The target is an archaeal DUF552 domain-containing protein.

Target sequence: MEMRRSGGREVIVWKLRGKLDDDSALKFECMVLNSDYRGENILLDLRDLDEVTLMGRRSIDRVVRGARNMGASVEIIPPDSGSDAPYSILPYRKP

Starting nanobody, numbered sequentially along the chain: QVQLQESGGGLVQAGGSLRLSCAASGSTRDIYAMGWYRQAPGKEREFVAGIVGRDNTDYADSVKGRFTISRDNAKNTVYLQMNSLKPEDTAVYYCAVRQIRGPGAVRVRFSDFDYWGQGTQVTVSS

Predicted starting complex, target first:
């Protein structure tokens, strides 16, 4: 079934799962930094992350900041928050 | 395993207003987008409005400025406020959702809903 579409807008959903450690954080950044996000709407879903290391947290921060600096809109669904909660970047911890 | 329950349809005079509701229940955690399609007799089903996440919205050109989609932040419930209704808005209105189950990056169009409800009739008399 083909439907007539208006607008044609897209949202990019980044759904992360499991452990965001030093190795997976590098892979996440490499995957993301190879794209142009100007004008994109991004929904970053962190609810299925089990563990986030310091480097993982910094990687999320760099990706979000980098995307926003390119002119993207980034909405974050944080761990342990319902849909009512303010979206926030995970707490930073020093080693 | 998602169940959709639409409500709020009915008969209204041209220029009037209706508010449609759609509550999703069951396996709702992976619902990223919700929205509305409509189908008038003898016509193809058409996209009306969609919402992704909390407030990323899009509308068909034919309803912009008259219809407003919104989402209950605490629930998987979507609303469609329909103002300044016209006879050409007469149709069955279907609630629809998009799920994304696996990890990764996925591009979702506002019209990319693959699961829908039974529909609710809206009739606008001239």
């Amino acid at each position: 079934m083909e439907m007539r579409r208006s607008g044609g807008r897209e949202v990019i959903v980044w759904k992360l799962r499991g452990k965001l450690d030093d190795d997976s954080a590098l892979k996440f950044e490499c995957m993301v930094l190879n794209s142009d996000y100007r004008g994109e709407n991004i929904l970053l879903d962190l609810r299925d992350l089990d563990e986030v290391t310091l480097m993982g947290r910094r990687s999320i921060d760099r990706v979000v900041r980098g995307a926003r600096n390119m002119g993207a809109s980034v909405e974050i669904i944080p761990p342990d928050s319902g849909s009512d909660a303010p979206y926030s970047i995970l707490p930073y911890r020093k080693p | 395993q998602v169940q959709l329950q639409e409500s709020g349809g009915g008969l209204v005079q041209a220029g009037g207003s209706l508010r449609l509701s759609c509550a999703a229940s069951g396996s709702t955690r992976d619902i990223y987008a919700m929205g509305w399609y409509r189908q008038a007799p003898g016509k193809e089903r058409e996209f009306v409005a969609g919402i992704v996440g909390r407030d990323n919205t899009d509308y068909a050109d034919s309803v912009k400025g008259r219809f407003t989609i919104s989402r209950d932040n605490a629930k998987n419930t979507v609303y469609l406020q329909m103002n300044s209704l016209k006879p050409e808005d007469t149709a069955v209105y279907y609630c629809a959702v998009r799920q994304i189950r696996g990890p990764g990056a996925v591009r979702v169009r506002f019209s990319d809903f693959d699961y829908w409800g039974q529909g609710t009739q809206v009739t606008v008399s001239s």

All structures and binding effects described here are computed, and none has been measured.

The first candidate has glutamate in place of both Asp58 and Val108, and is predicted to diminish binding sharply. In the starting design, Asp58 in CDR2 rests against target Arg9, and Val108 in CDR3 pairs its backbone with target Val11. The variant cannot be placed reliably. Charge may be unwelcome beside the nonpolar Val11, but the mutations are not tested separately.

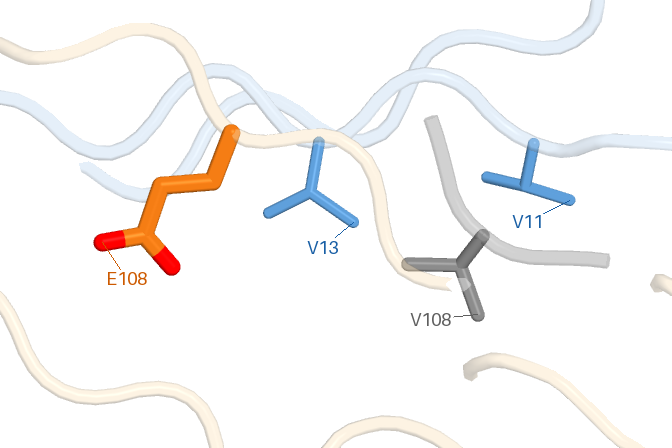
Glutamate in place of Val108, overlaid on the earlier pose near target Val11 and Val13, with the old side chain gray, the new one orange and target residues blue. Dashes in these pictures mark polar contacts in a single prediction; the description keeps to bonds found in a majority of the models.

Tyrosine in place of Arg107 in CDR3 is predicted to diminish binding. The arginine forms salt bridges with target Glu10 and Glu40 and lies against Ile12. Tyrosine makes contact with Glu10 and Ile12 but carries no charge, suggesting that this acidic patch needs a positive partner.

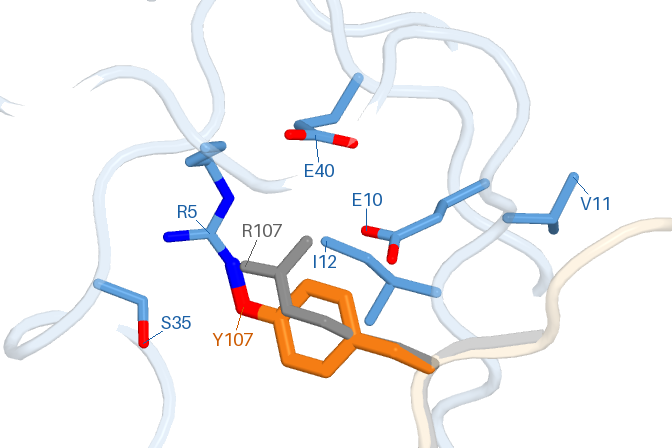
Tyrosine in place of Arg107, with target Glu10, Ile12 and Glu40.

With arginine in place of Asp55 in CDR2, predicted binding is essentially unchanged. The aspartate sits near target Glu75, so reversing its charge should remove a repulsion. The arginine only grazes Glu75, however, and forms no salt bridge.

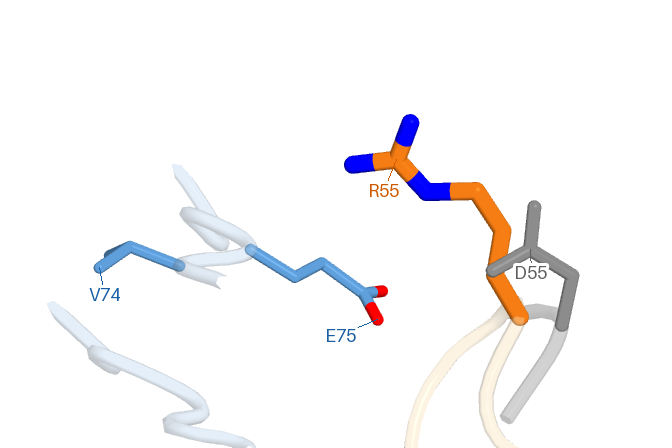
Arginine in place of Asp55, with target Val74 and Glu75.

Glutamate in place of Asp112 in CDR3 also has little effect on predicted binding. The mutation preserves the charge, and neither residue makes lasting contact with the target.

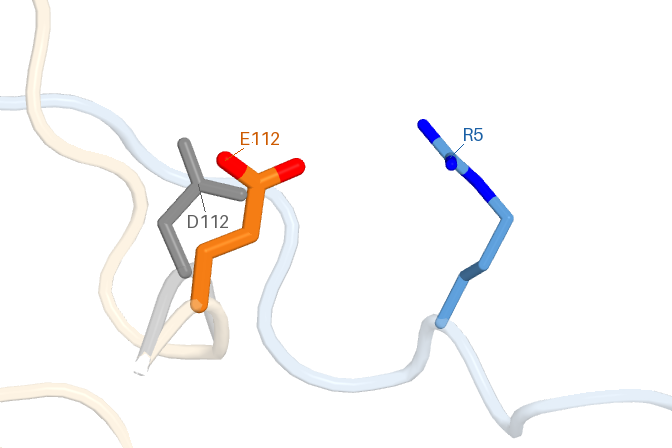
Glutamate in place of Asp112, with target Arg5.

The next candidate, with aspartate in place of Arg29 in CDR1, is expected to diminish binding. Arg29 forms a salt bridge with target Asp48, and lies against and hydrogen-bonds to target Arg47 despite their shared charge. The shorter, acidic side chain loses these contacts, which a new one between binder Phe47 and target Gly7 apparently cannot offset.

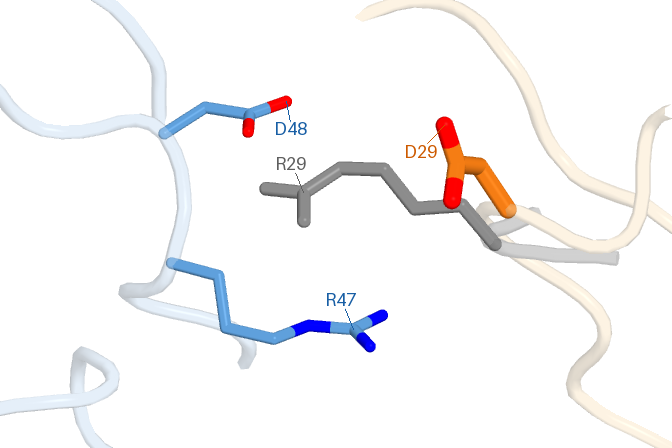
Aspartate in place of Arg29, with target Arg47 and Asp48.

Glutamine in place of Pro103, together with leucine in place of Arg109, is predicted to diminish binding. In the current lead, still the starting design, these CDR3 residues respectively touch target Arg17 and form a salt bridge with target Glu10. Leucine cannot supply that charge pair, but the variant's pose is uncertain and either mutation could be responsible.

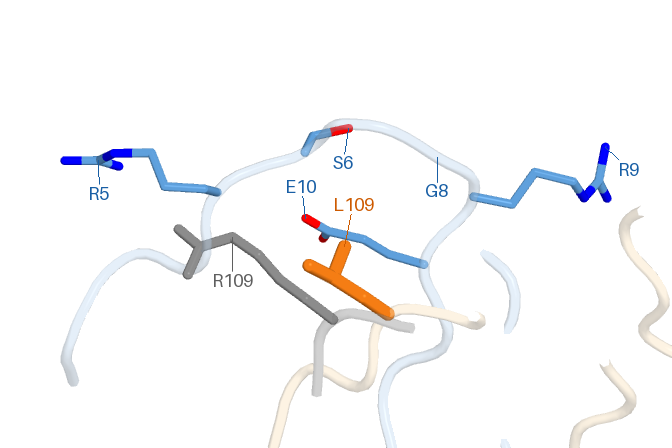
Leucine in place of Arg109, with target Arg9 and Glu10.

Aspartate in place of Gly104 in CDR3 likewise diminishes predicted binding. The glycine forms a backbone hydrogen bond with target Lys15. Adding a side chain might disturb the loop in this design, but no dependable pose emerges to show the cause.

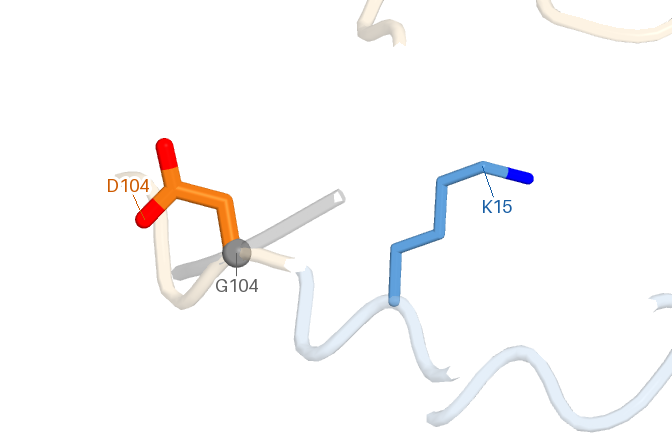
Aspartate in place of Gly104, with target Lys15.

Proline in place of Gly53 in CDR2 is predicted to boost binding. Whereas glycine only brushes target Leu43 and Glu75, the proline ring settles against Leu43. The binder also shifts, bringing its Ala105 onto target Met31. Added nonpolar contact, and perhaps a stiffer loop, plausibly account for the gain. This candidate becomes the current lead.

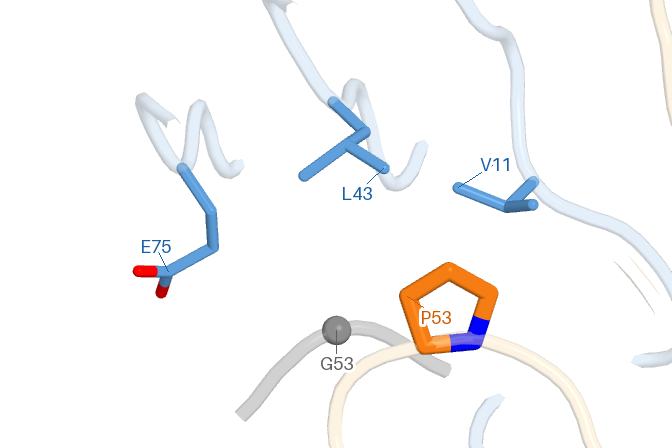
Proline in place of Gly53, with target Val11, Leu43 and Glu75.

Combining leucine in place of Val52 with aspartate in place of Ser111 boosts predicted binding further. In CDR2, Val52 contacts target Val11, while the longer leucine lies against Glu10, and binder Arg54 gains a hydrogen bond to target Asn41. Position 111 in CDR3 has no persistent target contact before or after. The visible changes center on CDR2, but neither mutation can be credited alone, and both are carried forward.

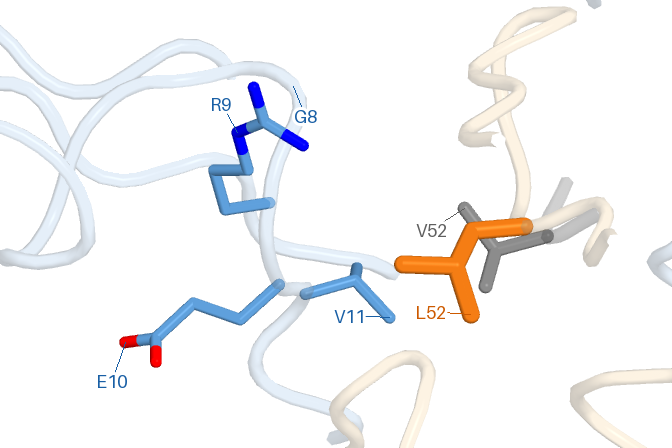
Leucine in place of Val52, with the old binder overlaid on the new pose near target Arg9, Glu10 and Val11.

Leucine in place of Phe110 in CDR3 is predicted to boost binding as well. In the current lead, phenylalanine leans on target Arg9 but has lost the backbone hydrogen bond it made there in the starting design. Leucine restores that bond, possibly because a smaller side chain lets the backbones approach. Binder Leu52 also gains contact with target Arg9, Asn76 with target Ile89, and Arg107 with target Glu10. The mutation joins the current lead.

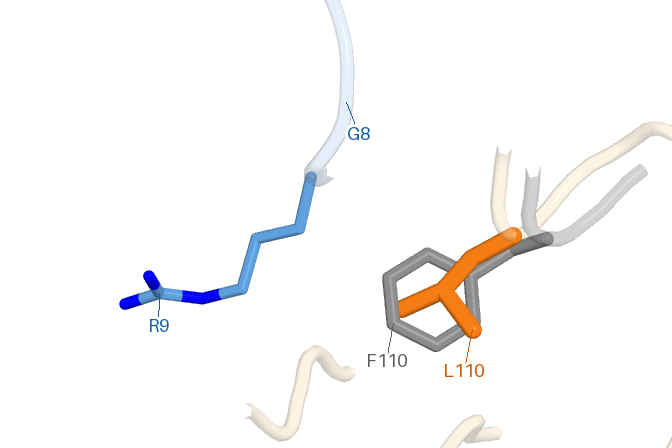
Leucine in place of Phe110, with target Gly8 and Arg9.

Proline in place of Thr57 in CDR2 leaves predicted binding about level. The backbone hydrogen bond from position 57 to target Arg9 disappears and the binder shifts, losing the links from its Arg71, Asn76 and Val108 to target Leu90, Ile89 and Val11, respectively. The contacts do not explain why these losses cost so little, and the mutation is not kept.

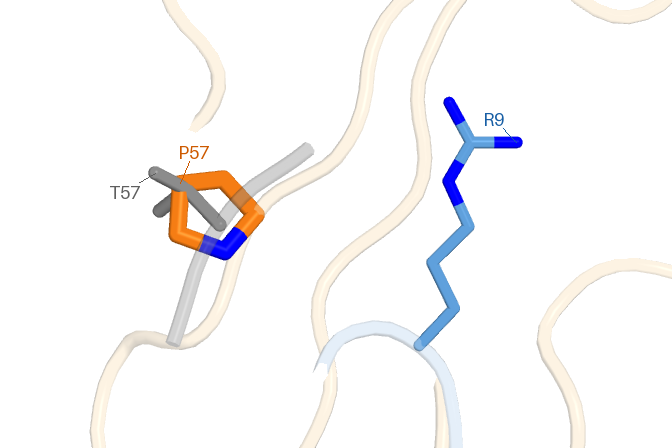
Proline in place of Thr57, with target Arg9.

Little change in binding is predicted for threonine in place of Val106 in CDR3. The two residues are similarly shaped and make the same backbone hydrogen bond with target Val13, which probably explains the tolerance. Binder Tyr32 loses some contact with target Asp45, and the current lead stands.

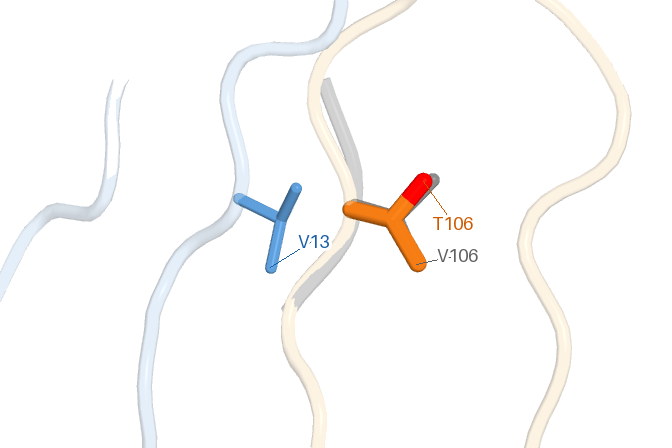
Threonine in place of Val106, with target Val13.

Another candidate pairs threonine in place of Val106 with glutamate in place of Asp112, and is again neutral for predicted binding. The backbone bond to target Val13 persists, and position 112 still does not engage the target. Binder Ile31 and Met34 gain contacts with target Leu90 without evident benefit, so neither mutation is retained.

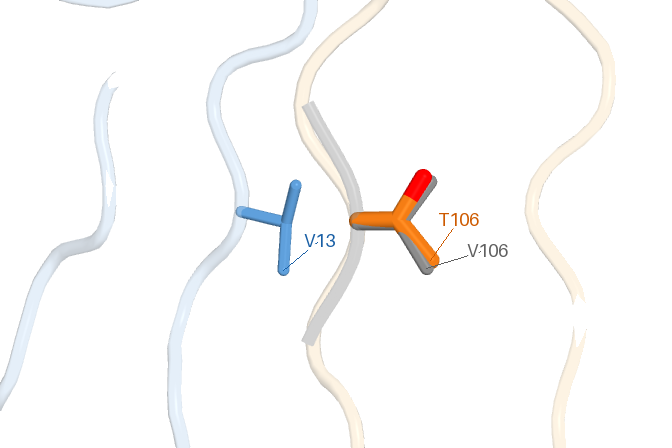
Threonine in place of Val106 in the double mutant, with target Val13.

Valine in place of Ala33 in CDR1 is predicted to diminish binding. Alanine just reaches target Leu90, yet the larger valine holds no contact and the binder moves. Its Arg71 loses a hydrogen bond to the target Leu90 backbone, and its Leu52 slides from target Arg9 and Glu10 to Val11. Although binder Asp58 and Leu110 gain contacts with Arg9, the branched side chain seems to fit this arrangement poorly.

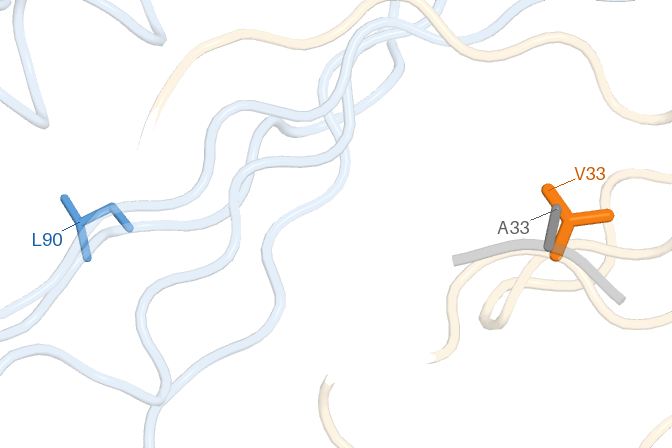
Valine in place of Ala33, with target Leu90.

A steep drop in binding is predicted for tyrosine in place of Asp30 combined with proline in place of Arg109. Tyr30 in CDR1 touches target Lys15 but cannot reproduce the aspartate's salt bridge, and Pro109 gives up the salt bridge to target Glu10. The pose shifts, and hydrogen bonds from binder Tyr32 to Lys15 and from binder Arg71 to target Leu90 are lost. Removing both charge pairs is a likely cause, and proline may also distort the CDR3 strand, but the individual contributions are unresolved.

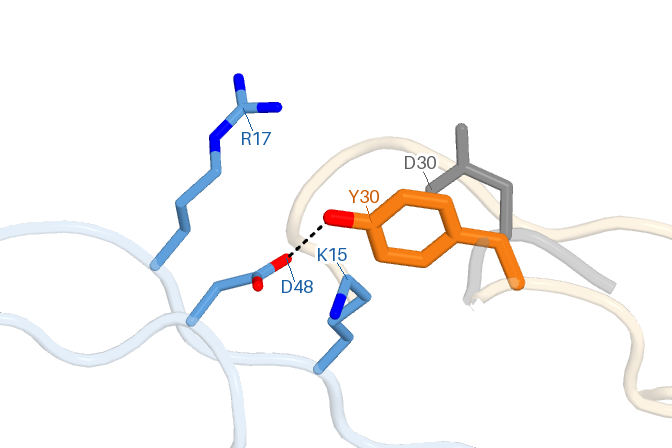
Tyrosine in place of Asp30, with target Lys15, Arg17 and Asp48.

Phenylalanine in place of Pro103, with aspartate in place of Gly104, leaves predicted binding much the same. Proline touches target Arg17, whereas the aromatic ring reaches target Leu16, Lys27, Phe28 and Met31. Asp104 keeps the backbone bond to target Lys15, so aspartate can be accommodated in this setting. Binder Asp58 gains a salt bridge with target Arg9, but binder Thr57, Ala105 and Val108 lose contacts. Gains and losses may cancel, and the current lead is retained.

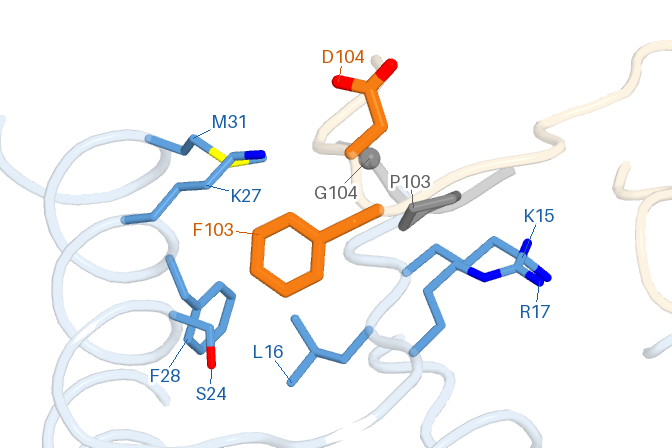
Phenylalanine in place of Pro103 and aspartate in place of Gly104, with target Lys15, Leu16, Arg17, Lys27, Phe28 and Met31.

The best design overall carries leucine in place of Val52, proline in place of Gly53, leucine in place of Phe110 and aspartate in place of Ser111. It is predicted to bind far better than the starting nanobody, and its interface is modelled with confidence.

Final sequence: QVQLQESGGGLVQAGGSLRLSCAASGSTRDIYAMGWYRQAPGKEREFVAGILPRDNTDYADSVKGRFTISRDNAKNTVYLQMNSLKPEDTAVYYCAVRQIRGPGAVRVRLDDFDYWGQGTQVTVSS

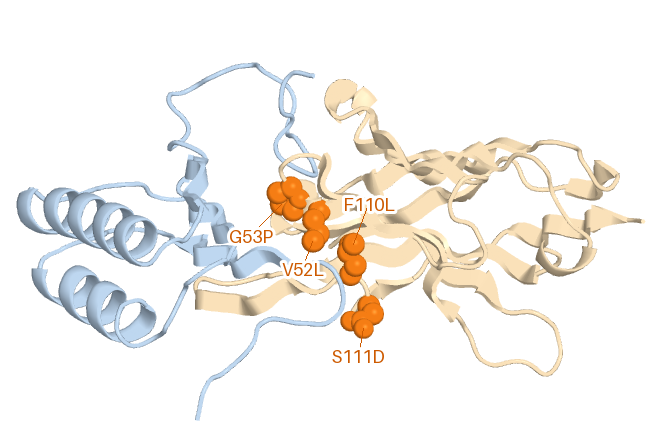
The final complex, with the target pale blue, the binder pale orange and the side chains that differ from the start shown as orange spheres.

Against this target, the predictions favor a CDR3 that runs along the target's strand, with binder positions 104, 106, 108 and 110 making backbone hydrogen bonds to target Lys15, Val13, Val11 and Arg9. Complementary charges flank this pairing: binder Arg107 and Arg109 face target Glu10, with Arg107 also reaching Glu40, while binder Asp30 meets target Lys15 and binder Arg29 meets target Asp48 and Asp80.

Modestly sized nonpolar side chains are favored at binder positions 52, 53 and 110, with Pro53 against target Val11, Leu43 and Pro91, and the leucines beside target Arg9. Binder Tyr32 covers target Val13 and Leu43 and hydrogen-bonds to Lys15 and Asp45, while framework residues Arg71, Asn73 and Asn76 hold the target loop from Ser88 to Tyr92. The mutations tried at binder positions 55, 106 and 112 make little difference.

The predictions argue against reversing the charge at binder position 29, removing it at 107, or enlarging Ala33 to valine. Aspartate at 104 is unfavorable alone in the starting design, though tolerated alongside Phe103 in the improved one. Replacing Asp30 or Arg109, or putting glutamate at 58 and 108, also looks unfavorable, although that evidence comes only from paired mutations.